An arginine on one of the target's helices offers a binder both a positive charge and a long side chain to lie against. The target is a bacterial rhodanese domain-containing protein, and the binder is a nanobody. All structures and binding outcomes here are computational predictions, and none is a measurement.

Target sequence: MTKWILILGLLFSSLAAHAGLNNISNQELQQLLDQGVPIIDVRRPEEWKQTGVVEGSHLMTFFDKKGNYDVRKWLQGLSEIADQDEPFILICRTGNRTEIIGRFLANKLKFGQVYNVEKGITHWISKGNPVVK

Starting nanobody: QVQLQESGGGLVQAGGSLRLSCAASRSDYAIFGANWYRQPPGMQRELVATIDLDDNTKYADSVKGRFTISRDRARNTVYLQMNSLKPEDTGVYYCNALLIDFDTLGRPNYWGQGTQVTVSS

Residues are numbered sequentially along each chain, without an antibody numbering scheme. That arginine is the target's Arg97, which lies in a polar patch with Arg44, Arg93 and Asn96 and faces the binder's CDR2 loop. The binder's CDR3 covers a more hydrophobic patch formed by the target's Phe62, Tyr69, Ile100 and Phe104. Each design adds swaps to the incumbent, the best design so far, and is compared with it.

Leu53Ile/Arg107Lys, in CDR2 and CDR3 respectively, brings a large predicted gain. Leu53 rests on the target's Phe63 and Arg97, whereas Ile53 rests on Asn96, Arg97 and Ile100, keeping the backbone hydrogen bond to Asn96. Lys107 still bonds to the backbone of the target's Gly67 but gives up Asn68. The binder's Asp55 and framework Arg73 also gain hydrogen bonds to Asn96. A branched side chain may fit this helix better, though neither swap can take sole credit. Both enter the incumbent.

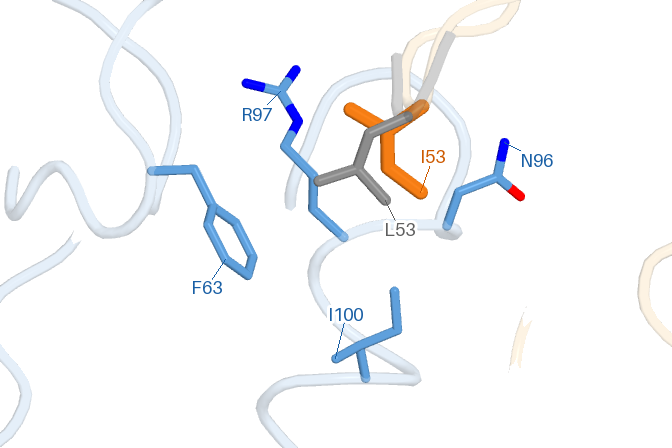
Leu53Ile is shown with the target's Phe63, Asn96, Arg97 and Ile100, with the old side chain gray, the new one orange and target residues blue. In every panel, a dashed line is a polar contact in that particular model; the text follows the consensus of the predictions, so the two can differ.

With Asp54Glu/Phe102Glu, predicted binding is greatly reduced. No reliable pose emerges, so only the old contacts offer clues. Asp54 in CDR2 forms salt bridges with the target's Arg44 and Arg97, and Phe102 in CDR3 lies against its Ile100 and Arg103. A longer acid could disturb the salt bridges, or a charge could be costly beside the target's isoleucine; this design cannot tell which.

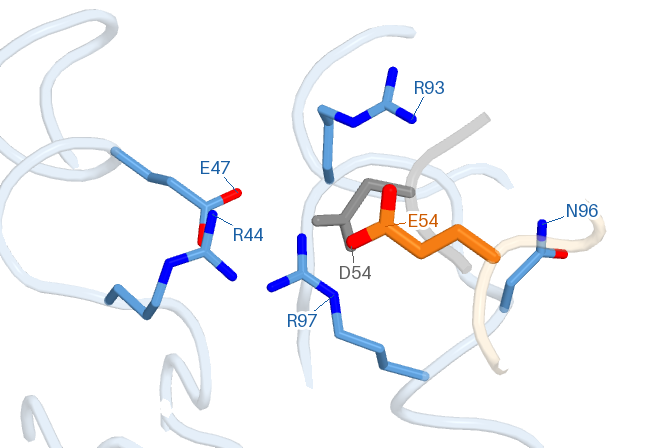
Asp54Glu is shown among the target's Arg44, Glu47, Arg93, Asn96 and Arg97.

Ile53Thr/Lys107Arg gives a predicted loss. Thr53 adds a hydrogen bond to the target's Asn96 but no longer packs against that residue or Ile100, and the binder's Asp55 and Arg73 lose their bonds to Asn96. Arg107 recovers its bond to the target's Asn68. Threonine is branched like isoleucine but smaller and polar, so hydrophobic bulk may matter, although the return to arginine could also contribute.

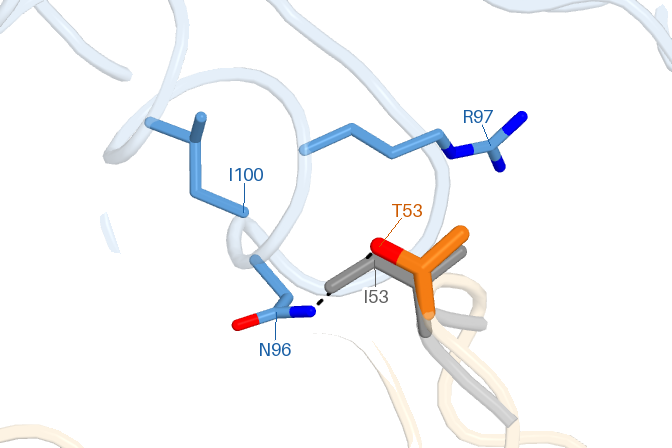
Ile53Thr is shown beside the target's Asn96, Arg97 and Ile100.

Phe102Ile produces a large predicted loss. The nanobody shifts its pose, and position 102 leaves the target's Ile100 and Arg103 for Val71, Arg72 and Leu109. The backbone bonds from the binder's Ser27 to Arg103 and from Ile53 to Asn96 disappear. In this background a modest change of shape rearranges the interface, and the contacts do not reveal why.

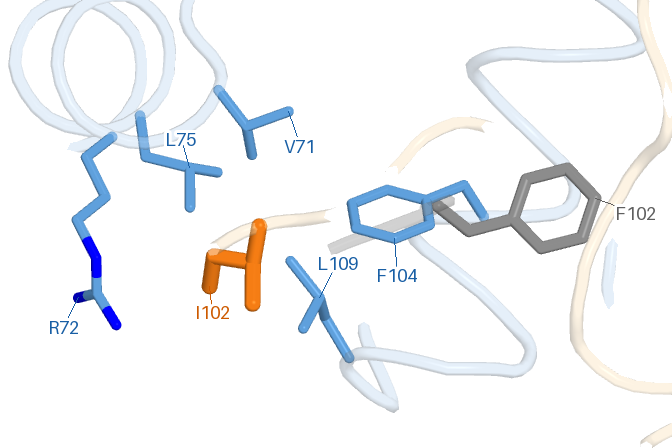
Phe102Ile is shown with the old binder laid onto the new pose, near the target's Val71, Arg72, Leu75, Phe104 and Leu109.

Predicted binding falls sharply with Phe102His/Leu105Met, both in CDR3. The variant has no dependable placement. In the incumbent, Leu105 nestles among the target's Phe62, Tyr69 and Phe104, and its backbone bonds to Tyr69. Methionine is more flexible than leucine, and histidine more polar than phenylalanine, so either could weaken the loop's hold on the hydrophobic patch.

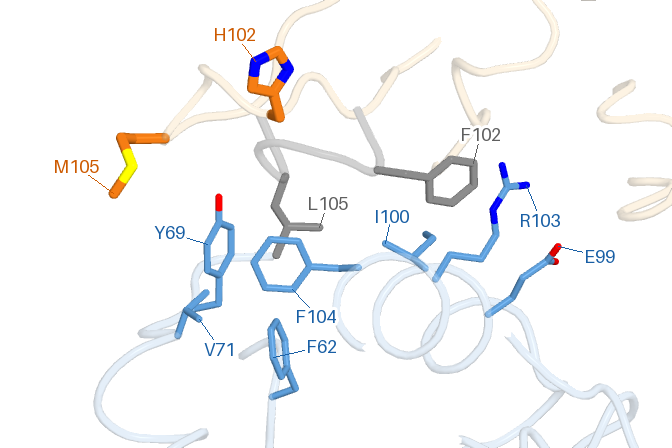
Phe102His/Leu105Met is overlaid on the earlier design's pose, with the target's Phe62, Tyr69, Val71, Ile100, Arg103 and Phe104.

Asp55Asn/Asp103Leu, in CDR2 and CDR3, results in a large predicted loss. Asn55 preserves the hydrogen bond to the target's Asn96, and Leu103 packs against Phe104, which Asp103 only grazes. Elsewhere, however, the binder's Asp54 loses its salt bridge to Arg44, and Ser27 its bond to Arg103. Removing two acids may be unfavorable against a site so rich in arginine and lysine, but the effects of the swaps cannot be separated.

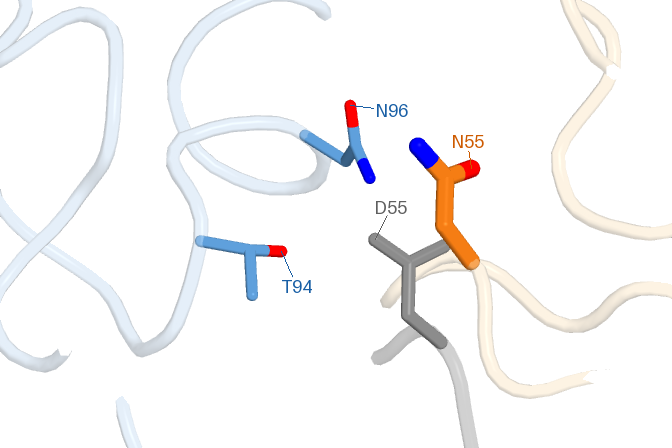
Asp55Asn is shown next to the target's Thr94 and Asn96.

For Asp54Thr/Asp55Val, predicted binding is strongly reduced. The modelled pose is too uncertain to read new contacts from. Threonine cannot make the salt bridges to the target's Arg44 and Arg97, and a valine side chain cannot hydrogen-bond to Asn96. CDR2 probably loses much of its match to the polar patch.

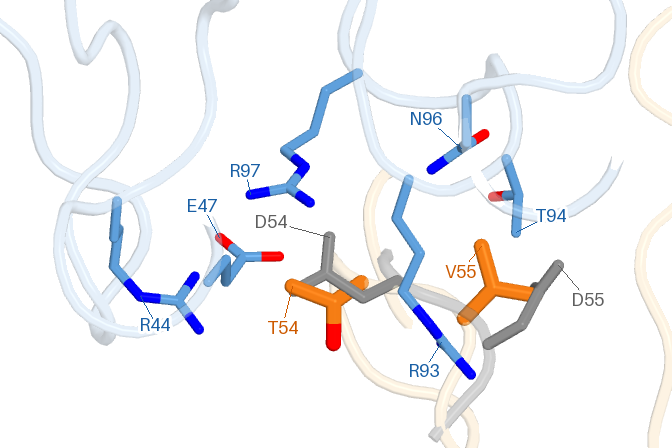
Asp54Thr/Asp55Val is shown with the target's Arg44, Glu47, Arg93, Thr94, Asn96 and Arg97.

Thr104Ile, in CDR3, leads to a predicted loss. Both side chains only brush the target's Tyr69, so the extra hydrophobic surface finds little to cover. The binder's Asp103 gains a salt bridge to the target's Lys108, while the binder's Ile100 comes away from Phe63. These mixed changes do not clearly explain the result.

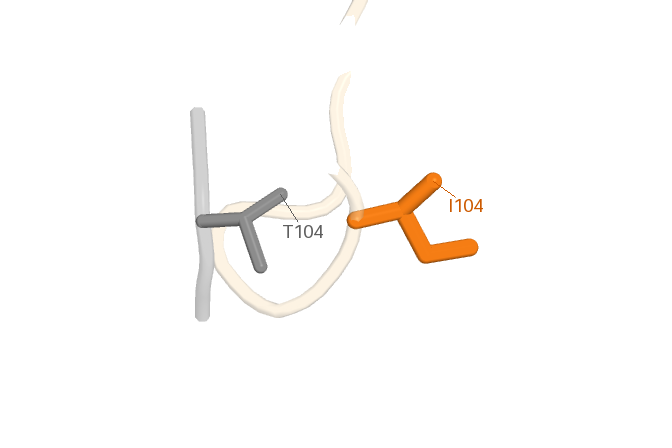
Thr104Ile is shown with the old binder laid onto the new pose, with no target residue near enough to draw.

Asp54Tyr causes a large predicted loss. Tyrosine hydrogen-bonds to the target's Arg44, lies against Arg97 and keeps the backbone bond to Arg93, but the salt bridges are gone. The binder's Ile53 also loses contact with Arg97, and Asn56 its bond to Arg93. This single swap suggests that a bulky neutral ring is a poor substitute for an acid between the arginines.

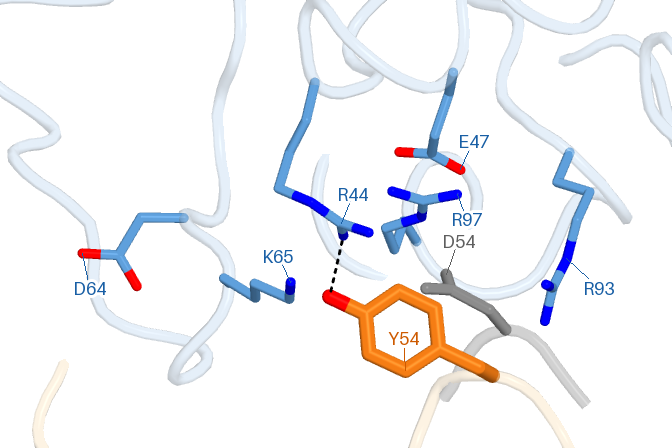
Asp54Tyr is shown among the target's Arg44, Glu47, Asp64, Lys65, Arg93 and Arg97.

Gly106Lys, in CDR3, yields a predicted gain. Like the glycine, the lysine makes only marginal contact with the target's Tyr69, and the one addition is packing between the binder's Asp103 and the target's Lys108. Replacing a flexible glycine may steady the loop, but direct contacts do not account for the gain. Lys106 joins the incumbent.

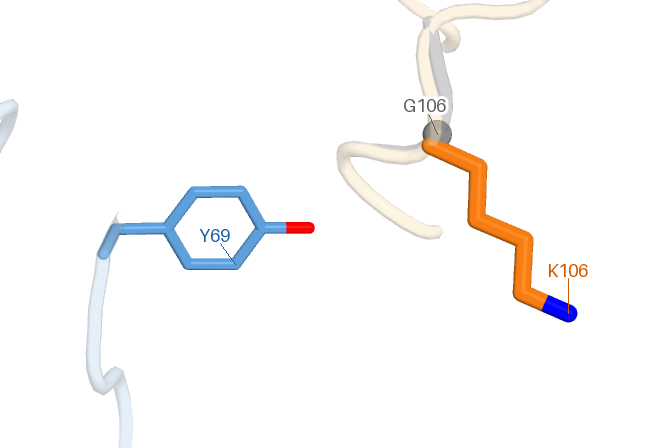
Gly106Lys is shown beside the target's Tyr69.

Phe32Pro/Asp54Ser greatly reduces predicted binding. Phe32 in CDR1 covers the target's Phe63 and Gly67, whereas proline only skims Asn96 and Ile100. Ser54 reaches Arg44 and Arg97 with hydrogen bonds in place of salt bridges. Aromatic packing and charge pairing vanish together, and either could be responsible.

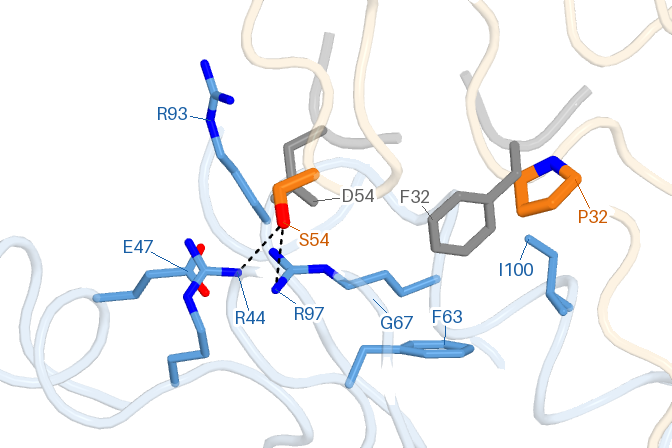
Phe32Pro/Asp54Ser is shown with the target's Arg44, Glu47, Phe63, Gly67, Arg93, Arg97 and Ile100.

With Asp55Gln, predicted binding is reduced. Glutamine keeps the hydrogen bond to the target's Asn96, packs against Thr94 and Asn96, and adds a backbone bond to Arg93. Its neighbors fare less well: the binder's Ile53 lifts off Asn96 and Arg97, and Arg73 loses its bond to Asn96. A residue can gain contacts of its own while the interface around it suffers, and a short acid seems to fit here better.

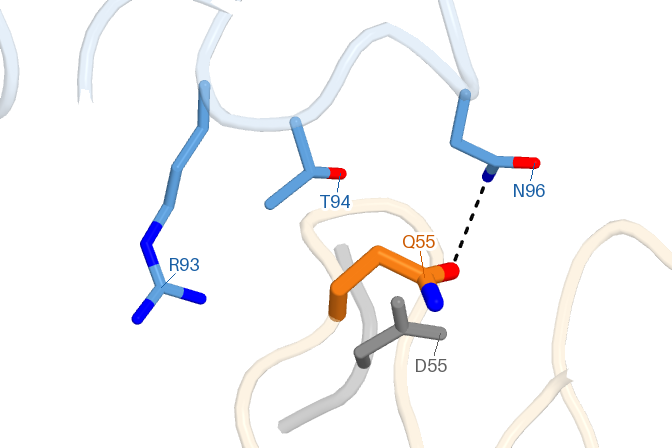
Asp55Gln is shown next to the target's Arg93, Thr94 and Asn96.

Phe102Ile, now made alongside Lys106, gives a predicted gain and enters the incumbent. This time isoleucine sits where phenylalanine does, against the target's Ile100 and Arg103. The only sequence difference from the earlier attempt is Gly106Lys, so the lysine may help CDR3 hold its position, or the predicted pose may simply be sensitive to small changes. The contacts do not show why isoleucine is preferred, but a swap's outcome can evidently depend on its background.

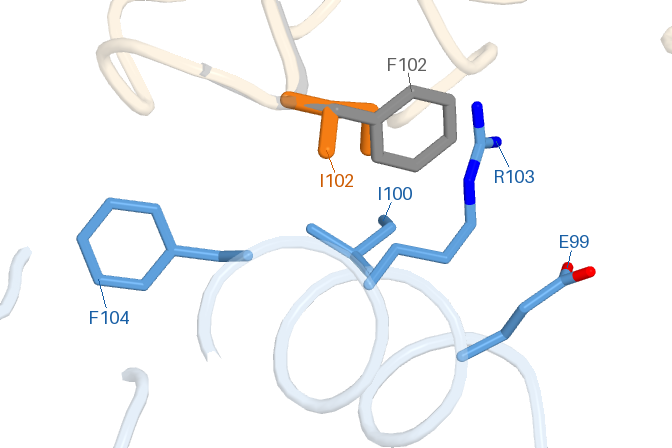
Phe102Ile is shown with the target's Glu99, Ile100, Arg103 and Phe104.

Phe32Tyr leaves predicted binding essentially unchanged. Tyrosine retains the packing against the target's Phe63, loses the contact with Gly67 and finds no partner for its hydroxyl. Either aromatic ring appears adequate, and the incumbent keeps phenylalanine.

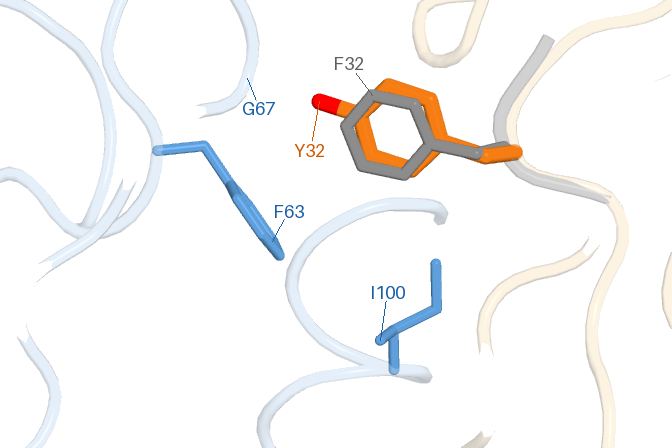
Phe32Tyr is shown near the target's Phe63, Gly67 and Ile100.

A large predicted loss follows Asp54Gly/Ile100His. Glycine keeps only the backbone bond to the target's Arg93, with no side chain to offer Arg44 or Arg97. In CDR3, His100 still touches the target's Ile100 but loses Phe63. The result fits a need for an acid at position 54, though the more polar histidine may share the cost.

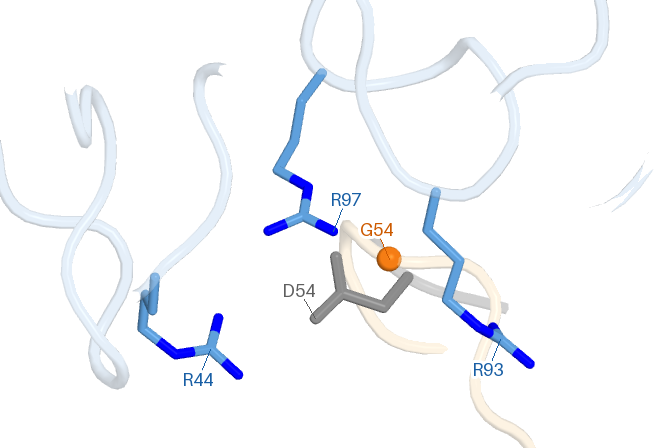
Asp54Gly is shown with the target's Arg44, Arg93 and Arg97.

Lys107Ser reduces predicted binding. Lysine lies against the target's Gly67 and hydrogen-bonds to its backbone, while serine makes no lasting contact with the target. The binder's Asp54 also loses its backbone bond to Arg93. Reaching Gly67 probably takes a long hydrogen-bond donor, which both lysine and arginine provide.

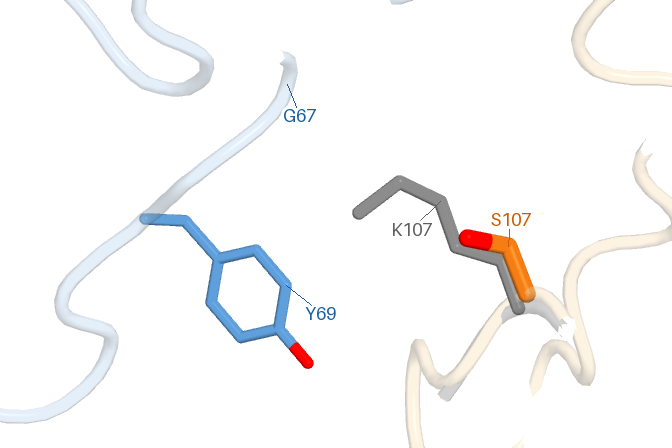
Lys107Ser is shown beside the target's Gly67 and Tyr69.

Asp54Glu on its own makes no appreciable difference to predicted binding. Glutamate preserves the salt bridges with the target's Arg44 and Arg97 and, like aspartate, sits near the negative Glu47. It trades the backbone bond to Arg93 for packing against Arg97. Charge thus seems to matter more than exact length, which points to Phe102Glu as the likelier problem in the earlier pair, although the background has since changed. The incumbent retains Asp54.

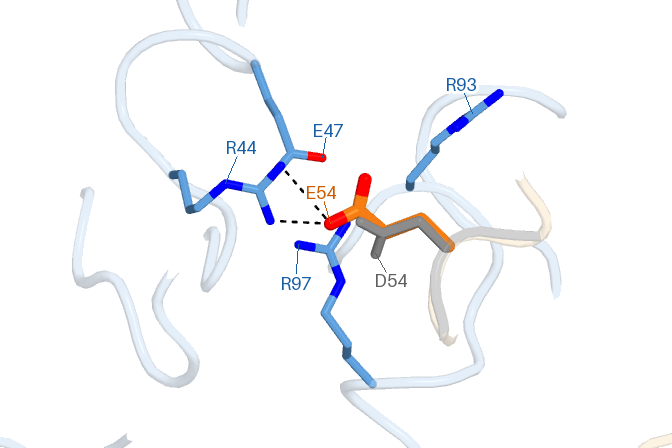
Asp54Glu is shown among the target's Arg44, Glu47, Arg93 and Arg97.

Asp55Phe/Asn56Asp, both in CDR2, comes out as a predicted loss. Asp56 turns a hydrogen bond with the target's Arg93 into a salt bridge, while Phe55 replaces the hydrogen bond to Asn96 with packing. A large ring may suit that polar spot poorly, and whether Asp56 would help alone remains unknown.

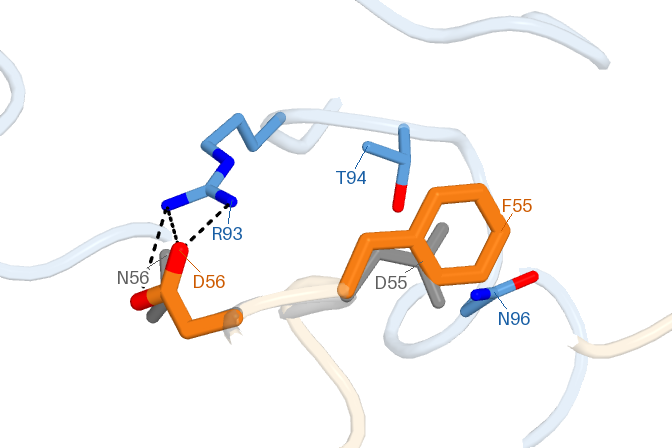
Asp55Phe/Asn56Asp is shown with the target's Arg93, Thr94 and Asn96.

The best design overall carries Leu53Ile/Phe102Ile/Gly106Lys/Arg107Lys. It shows a large predicted gain over the starting nanobody, and its interface is modelled with confidence.

Final nanobody: QVQLQESGGGLVQAGGSLRLSCAASRSDYAIFGANWYRQPPGMQRELVATIDIDDNTKYADSVKGRFTISRDRARNTVYLQMNSLKPEDTGVYYCNALLIDIDTLKKPNYWGQGTQVTVSS

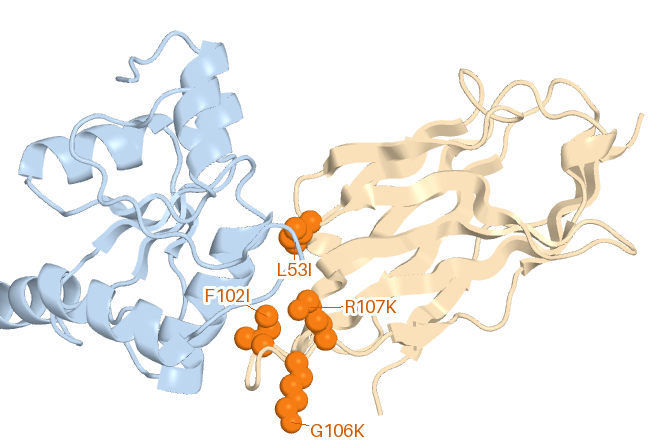
The final complex is shown with the target pale blue, the binder pale orange and the side chains that differ from the start as orange spheres.

At the polar patch, the predictions favor an acid at binder position 54, aspartate or glutamate, to pair with the target's Arg44 and Arg97. Beside it they favor hydrophobic Ile53 against Asn96 and Arg97, and short Asp55 bonded to Asn96. The binder's Asn56 bonds to Arg93, and its framework Arg73 forms a salt bridge with Glu99, though Arg73 is never varied.

Across the rest of the site, the predictions favor an aromatic ring at binder position 32 against the target's Phe63, and hydrophobic side chains at 100, 102 and 105 to cover the target's Ile100 and nearby aromatic rings. The evidence for 100 and 105 comes only from paired swaps. Isoleucine is preferred at 102 only with Lys106 present, and position 107 suits a long donor such as lysine that reaches the backbone of Gly67.

The predictions argue against neutral residues at binder position 54, replacing Asp55, polar side chains at 102, shortening Lys107 and adding hydrophobic bulk at 104, where there is little target surface to cover.